Mutating a nanobody against a TNase-like domain-containing protein

The target is a TNase-like domain-containing protein, or one domain of it: MYKYKAKLIRVIDGDTIDVMVDLGFDTWVKKRVRLAHIDAYECRTRNKAHKKKGLAAKARLEEVLKEGEEFTLTSLGVGKYGRCIGEVQLSKRYIRNDKYHGKSINEMLVKEGHAKRI

The starting binder is a nanobody, numbered sequentially rather than by an antibody scheme: QVQLQESGGGLVQAGGSLRLSCAASGRTSGIQPMAWFRQTPGKEREFVAAIFWPGGMLLYADSVKGRLTISRGNAKNTVSLQMNVLKPDDTAVYYCAAKVSIRGKNQGYWGQGTQVTVSS

Predicted complex (target, then binder):
């Protein structure tokens, strides 16, 4: 398990994001990350109730992961499509109160009802 | 200190394949990532591919995705770059790079490079 410095490019849906990973060598590289151990509703579904929940999860991620701000990514493995299976640490700077200090965004989404633990 | 040794470069016709290898020796404890960059004369060095340990995260430049594959080599602290369907634009010096933690600081190291020439 390794920790990497990363920045958000965009949120794809409630459990998938695109990030820039700091490789070193003055180089940042794009990678798609699937949030480990959770499952959120898809944003691109014909089921309107599921789509609403998926969009809510996506919006929450966009609120807590601001573009251009650094965060810690922990890689737990590589998924089916070569995606990083990862955990994202929430930092004090991106949270208005301390209830999420030291917690992962993965845990936050489950606690707030945006995703289920798997 | 860490030494990086590239091998496998050479001349190949367009559409052909090459396999580059890079072996790290010396103080390699905690070496990661290992990566490939390339450079043509008059241009800046360009990222090609990287592999991280542990977890096996793989990174590729968009320009090479699907044609070039980075993997662990058979020997310890070795990486390979499989290069398929080569184009003249792939002609460059290919450099191996790696980071190693020494006294709590991540130090970057570069190999001497290996020439890949793709003829039309």
């Amino acid at each position: 398990m390794y920790k990497y410095k990363a920045k958000l490019i965009r949120v794809i849906d409630g459990d998938t994001i695109d990030v820039m990973v700091d490789l070193g060598f003055d180089t940042w590289v794009k990678k798609r990350v699937r949030l480990a151990h959770i499952d959120a509703y898809e944003c691109r579904t014909r089921n309107k109730a599921h789509k609403k929940k998926g969009l809510a999860a996506k919006a929450r991620l966009e609120e807590v992961l601001k573009e251009g701000e650094e965060f810690t990514l922990t890689s737990l493995g590589v998924g089916k499509y070569g995606r990083c299976i990862g955990e994202v640490q929430l930092s004090k700077r991106y949270i208005r109160n301390d209830k999420y200090h030291g917690k992962s965004i993965n845990e936050m989404l489950v606690k707030e009802g945006h995703a289920k633990r798997i | 200190q860490v030494q990086l040794q590239e091998s496998g470069g050479g001349l190949v016709q367009a559409g052909g394949s090459l396999r580059l290898s890079c072996a790290a020796s010396g103080r390699t404890s905690g070496i990661q990532p290992m990566a490939w960059f390339r450079q043509t004369p008059g241009k800046e060095r360009e990222f090609v591919a990287a592999i991280f340990w542990p977890g096996g995260m793989l990174l590729y430049a968009d320009s090479v995705k699907g044609r070039l594959t980075i993997s662990r080599g058979n020997a310890k602290n070795t990486v390979s770059l499989q290069m398929n369907v080569l184009k003249p634009d792939d002609t460059a010096v290919y450099y191996c790079a790696a980071k190693v933690s020494i006294r709590g600081k991540n130090q970057g190291y570069w190999g001497q490079g290996t020439q890949v020439t793709v003829s039309s």

All structures and outcomes here come from prediction, and none has been measured.

The first design, G56V, outperforms the starting nanobody in silico. Glycine at this position in the binder's CDR2 loop only grazes target V78, whereas valine packs against it. A small hydrophobic contact between the valines is the likely source of the gain. G56V is kept, and this design becomes the incumbent, the best so far and the base for further mutations.

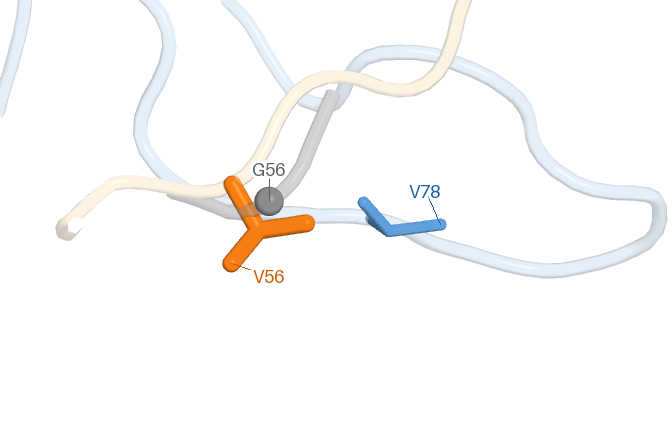
G56V is shown beside target V78, with the old side chain in gray, the new one in orange and the target in blue. Dashes in these pictures mark polar contacts in a single prediction; the text follows the consensus of the predictions, so the two can differ.

G55D underperforms the incumbent by a wide margin. The binder's glycine makes a backbone hydrogen bond to target S75, while the aspartate loses that bond and only brushes target G77 and V78. In this setting, the loop seems to take on a charge without finding it a partner.

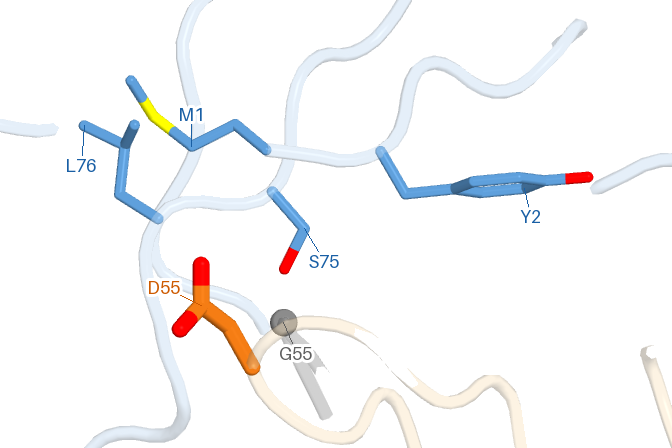
G55D is shown with target M1, Y2, S75 and L76.

L59Y also underperforms badly. The binder's leucine lies against target V29 and K31, and with tyrosine the nanobody can no longer be placed reliably on the target. The larger ring may not fit the interface as it stands, but there are no trustworthy new contacts to check.

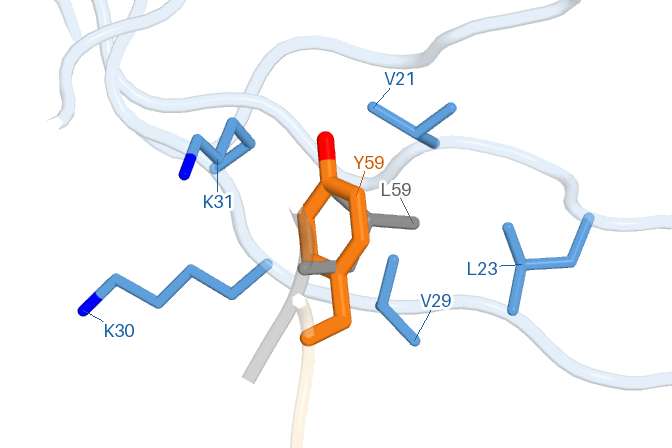
L59Y appears among target V21, L23, V29, K30 and K31.

With L59D, the design again underperforms severely, and its placement is uncertain. Target V29 and the hydrocarbon stem of K31 offer a greasy surface that probably suits leucine better than a short, charged aspartate. A nearby lysine does not guarantee a useful salt bridge.

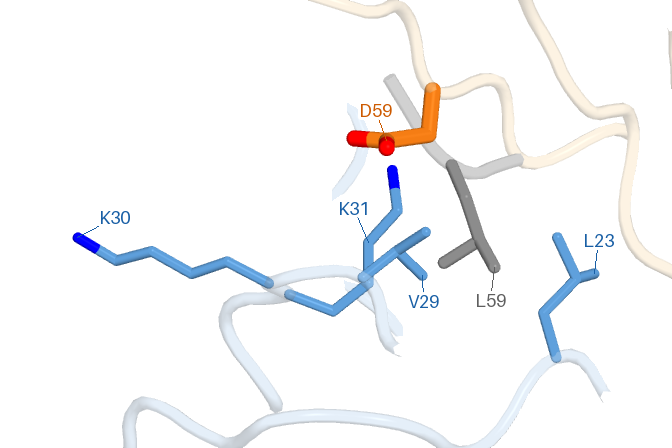
L59D is drawn with target L23, V29, K30 and K31.

P54E/L58V/L59R/A98T underperforms in silico. The nanobody docks differently, with its R59 against target T27 instead of V29 and K31. Binder position 58 loses its backbone hydrogen bond to target K31, and position 54 leaves target Y2 for faint contact with S75 and G77. Binder position 98 stays at the fringe of target F25. Disruption along CDR2 is a plausible cause, though no single mutation can be blamed.

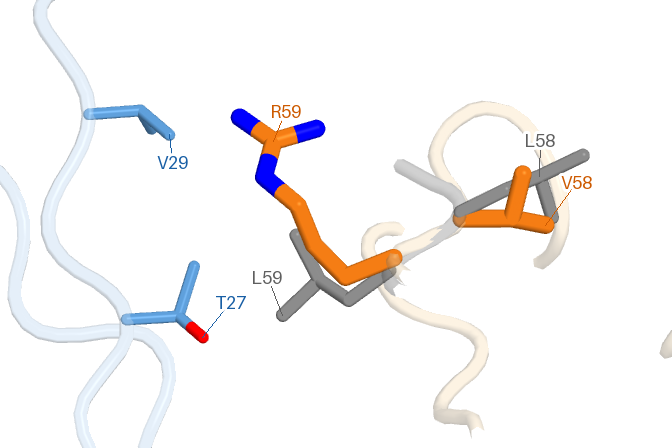
L59R and L58V are shown near target T27 and V29, with the old binder laid onto the new pose.

A50L underperforms heavily. The binder's small alanine sits directly against target L23, and the leucine variant yields no dependable model of the complex. There may be too little room here for a longer side chain, even a hydrophobic one. The incumbent still carries only G56V.

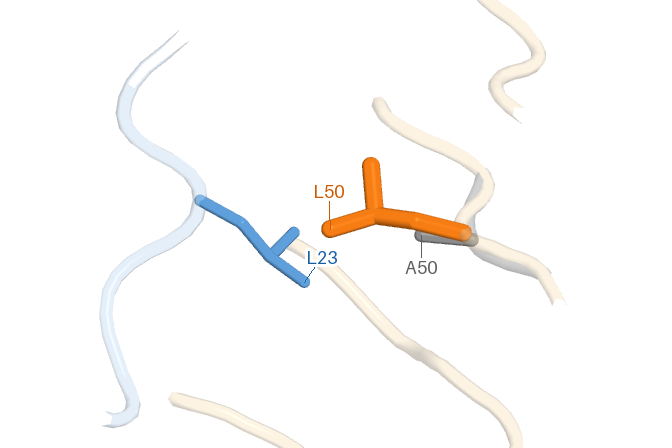
A50L is shown beside target L23, with the variant laid onto the earlier design's pose.

G108Y, in CDR3, outperforms the incumbent. Where glycine hardly reaches target F25, tyrosine packs against both G24 and F25, and binder V56 also gains a backbone hydrogen bond to target S75. The ring probably helps bury target F25, which binder F37, A97, K99 and W110 already contact in the starting design. The incumbent is now G56V/G108Y.

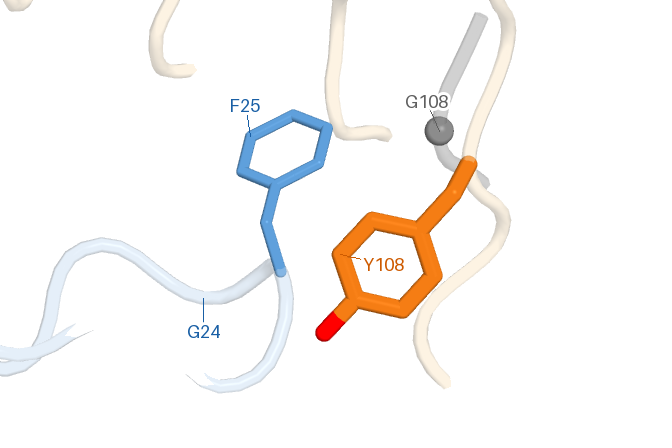
G108Y is drawn next to target G24 and F25.

Q32R/G55D/L59Y/K99R outperforms that design in silico. Binder R32, in CDR1, packs against target Y2, which glutamine only skimmed. Binder D55 replaces a glycine that grazed target V78, and it nestles against target Y2, Y4 and S75, hydrogen bonding to Y4 and S75. Binder Y59 keeps leucine's contacts with target V29 and K31, extends to V21, L23 and Y4, and hydrogen bonds to Y4. Binder R99 stays on target F25, as lysine did, and adds a hydrogen bond to target Y2.

Their neighbours adjust too. Binder P33 moves from target L23 to F25, binder F52 reaches target Y2, and binder P54 reaches target M1. Meanwhile binder A50 eases off target L23, and binder V56 loses its bond to target S75. The chemistry suits the target's tyrosines, which offer both rings to pack against and hydroxyls to bond with. G55D and L59Y each did much harm alone in an earlier incumbent, so their value appears to depend on the surrounding residues. No one mutation can take the credit, and all four are carried forward.

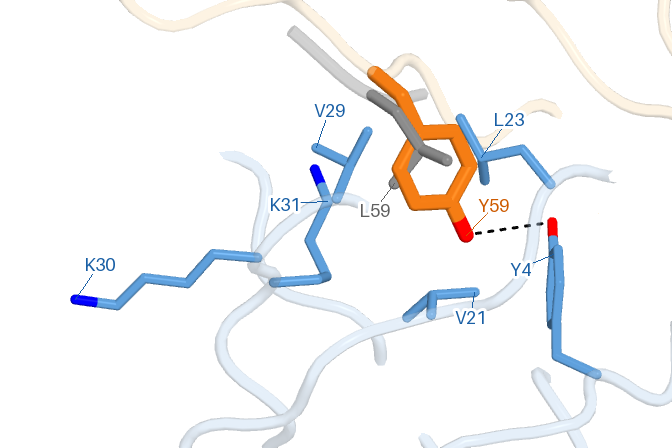
L59Y is shown with target Y4, V21, L23, V29, K30 and K31.

P54R performs about level with the incumbent. Proline rests against target M1 and Y2, while arginine keeps the Y2 contact and bonds to M1 backbone to backbone. Elsewhere, binder A35 meets target F25 and binder R99 bonds to the backbone of target L23. These additions bring no clear predicted benefit, so proline stays.

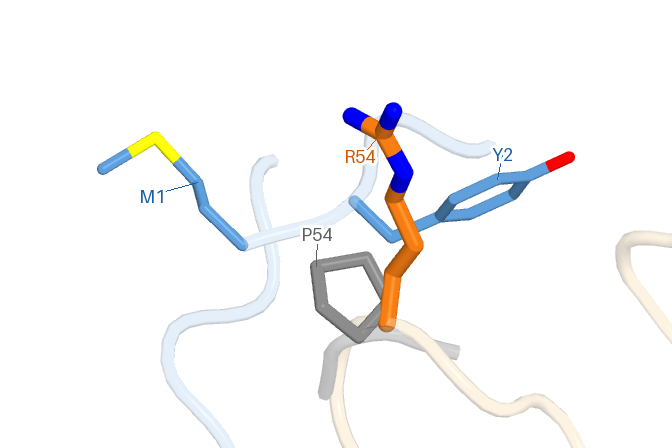
P54R appears alongside target M1 and Y2.

F52L/M57K/L58A/R99W underperforms by a long way. In the incumbent, binder F52 covers target Y2, Y4 and L23, and binder M57 lies against target K31, V78 and C84. Binder L58 makes a backbone hydrogen bond to target K31, and binder R99 links target Y2 and F25. The variant has no reliable docked position. A lysine near target K31 could be repelled, but the four effects cannot be separated.

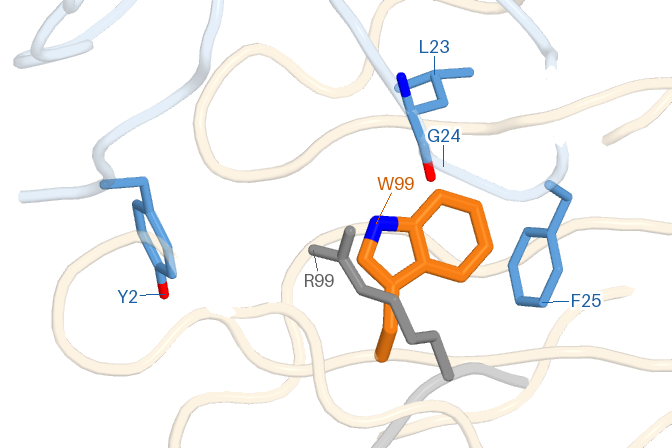
R99W is drawn with target Y2, L23, G24 and F25.

The single mutation P33I underperforms sharply. Isoleucine contacts target L23 in place of proline's F25, and binder R99 also gains contact with target L23. However, binder F52 comes off target Y2, binder P54 comes off target M1, and binder D55 loses its hydrogen bond to target Y4. Proline's rigid ring may hold CDR1 in a shape that supports the adjacent loop.

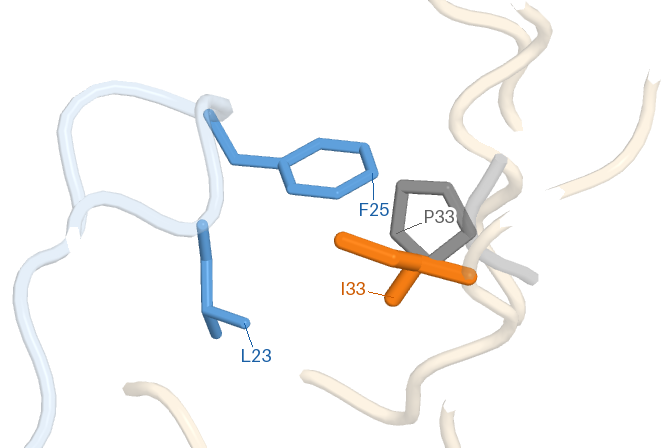
P33I is shown near target L23 and F25.

N106L roughly ties with the incumbent in silico. Neither asparagine nor leucine at this CDR3 position makes lasting contact with the target, so the added hydrophobic surface presumably has nothing to work on. The mutation is not kept.

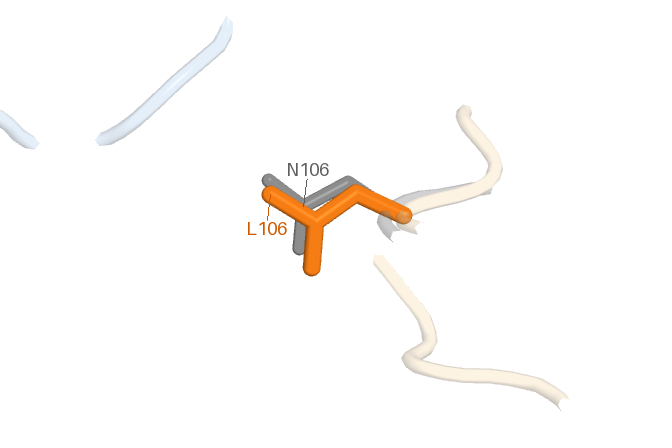
N106L is shown with no target residue close enough to draw.

R99F greatly underperforms the incumbent. Arginine both packs against target F25 and hydrogen bonds to target Y2, and with phenylalanine the predicted complex becomes unreliable. An aromatic ring might seem a natural partner for target F25, but this position appears to favor a long, flexible side chain with a polar tip, such as arginine or the original lysine.

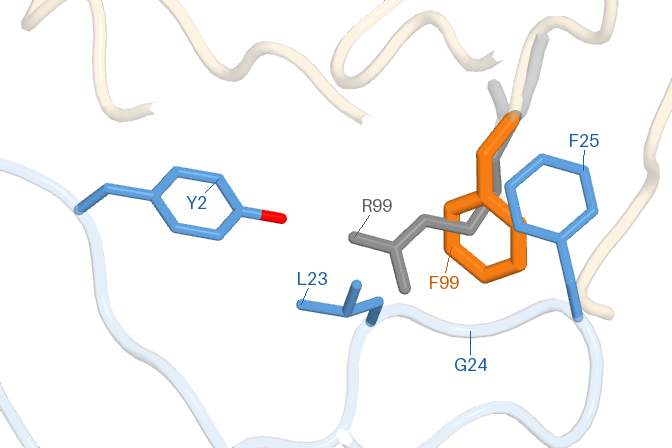
R99F is shown with target Y2, L23, G24 and F25, with the variant laid onto the earlier design's pose.

A50M/P54M/M57W/Y59F underperforms by a large margin. Binder M50 packs against target L23 and F25, reaching further than alanine, and binder W57 trades target K31 and V78 for Y4, L73 and S75 while keeping C84. Binder M54 loses proline's contacts with target M1 and Y2. Binder F59, lacking a hydroxyl, loses the hydrogen bond to target Y4 and the packing against Y4 and V21, and binder D55 also stops packing on target Y4. The added bulk apparently cannot offset these losses, though each mutation's share is unknown.

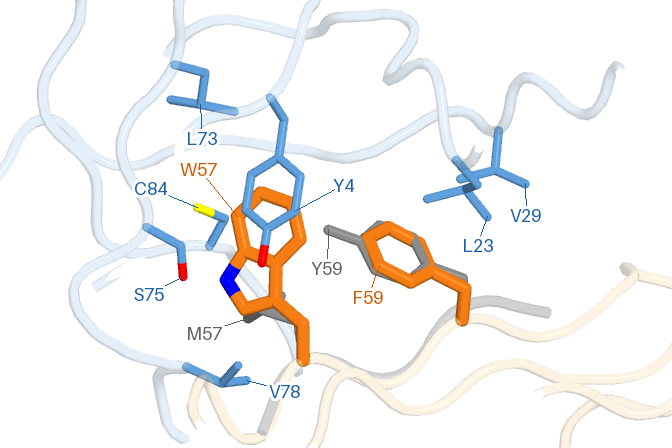
M57W and Y59F appear with target Y4, L23, V29, L73, S75, V78 and C84.

With F52G/P54G/Y59L/Y108N, the design strongly underperforms. The pose shifts, and the new glycines only graze the target. Binder L59 holds only target V29, and binder N108 keeps target F25 but loses G24. Framework residue F47 of the binder also lets go of target L23 and V29. Despite some new contacts, such as binder W53 on target Y2, shrinking so many side chains probably leaves the interface poorly filled.

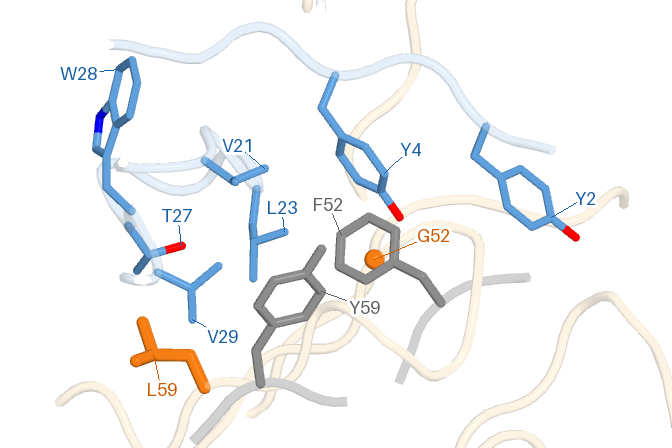
Y59L and F52G are drawn with target Y2, Y4, V21, L23, T27, W28 and V29.

F52G alone also underperforms severely. The binder's ring spans target Y2, Y4 and L23, while glycine retains just a trace of contact with Y4. Binder P54 then loses target M1 and Y2, and binder D55 loses its packing on target Y4. This isolated change suggests that the phenylalanine both fills a hydrophobic space and seats the rest of CDR2.

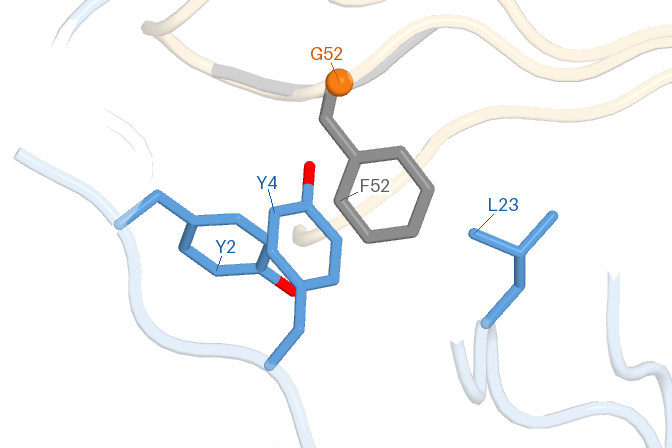
F52G is shown beside target Y2, Y4 and L23.

F52W/M57E/Y59A/Y108L underperforms heavily in silico, and no convincing docking emerges. The mutations enlarge the ring beside target Y2 and Y4, put a charge near target V78 and C84, remove the tyrosine bonded to target Y4, and replace the ring against target F25. Any of these could contribute, and without a dependable structure the cause stays open.

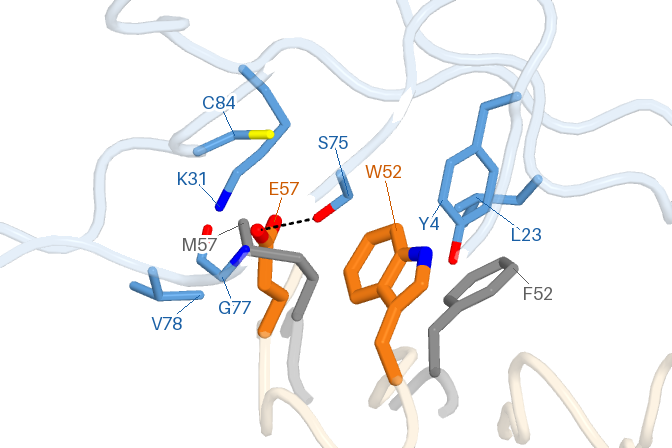
M57E and F52W appear with target Y4, L23, K31, S75, G77, V78 and C84.

P33A/F52G/V56G/Y59L underperforms the incumbent. Binder A33 loses target F25, binder G52 keeps only a light touch on target Y4, and binder position 56 remains marginal to target V78. Binder L59 retains target L23, V29 and K31 but gives up Y4 and V21. The setback is smaller than with F52G alone. New contacts may compensate in part, including binder A50 on target L23, binder M57 on target Y4, and a salt bridge from binder D62 to target K30.

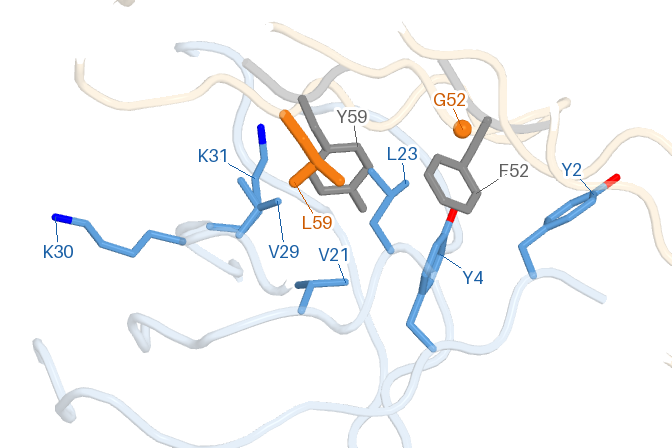
Y59L and F52G are shown among target Y2, Y4, V21, L23, V29, K30 and K31.

Y59I underperforms by a wide margin. Of the target surface that tyrosine covers, isoleucine keeps only V29, and the hydrogen bond to target Y4 goes. Binder R32 picks up target Y4, but binder F52, P54 and D55 lose packing on target Y2, M1 and Y4, respectively. In this arrangement of the loops, tyrosine's reach and hydroxyl seem hard to replace with a shorter, branched side chain.

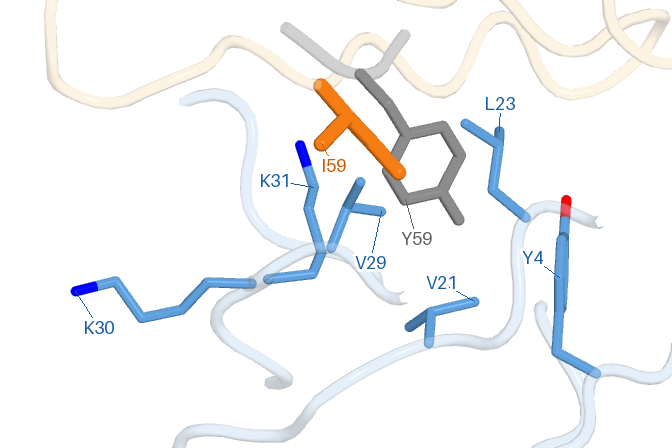
Y59I is drawn with target Y4, V21, L23, V29, K30 and K31.

The best design overall is Q32R/G55D/G56V/L59Y/K99R/G108Y, which far outperforms the starting nanobody in silico and has a confidently predicted interface. Its sequence is: QVQLQESGGGLVQAGGSLRLSCAASGRTSGIRPMAWFRQTPGKEREFVAAIFWPDVMLYYADSVKGRLTISRGNAKNTVSLQMNVLKPDDTAVYYCAARVSIRGKNQYYWGQGTQVTVSS

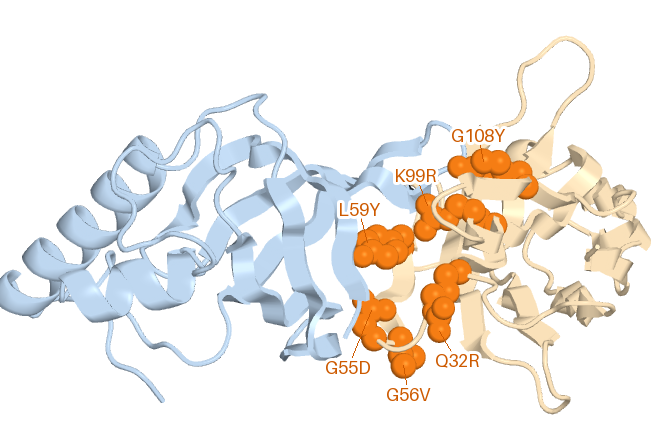
The whole final complex is shown with the target in pale blue, the binder in pale orange and the side chains that differ from the start as orange spheres.

The predictions favor a binder that covers the hydrophobic face of the target's strands and surrounds F25 in the adjoining loop. Binder F47 lies over target L23, T27 and V29, while binder P33, F37, A97, R99, Y108 and W110 gather around target F25. Tyrosine at binder position 108 and valine at 56 each help as single mutations, in both cases replacing a glycine that was just within reach of the target.

The predictions also favor a mix of packing and hydrogen bonds around target Y2 and Y4. On the binder, this means phenylalanine at 52, together with arginine at 32 and 99, aspartate at 55 and tyrosine at 59. The last four are best treated as a set, since G55D and L59Y each underperform when introduced alone. Binder M57 and the backbone hydrogen bond from L58 complete the contact around target K31, although neither position is tested in isolation.

The changes to avoid in the binder, by these predictions, are removing the ring at 52, putting isoleucine at 33 or 59, adding bulk at 50, placing a charge at 59 and swapping R99 for an aromatic residue. Binder position 54 tolerates arginine and 106 tolerates leucine, but neither change improves predicted binding.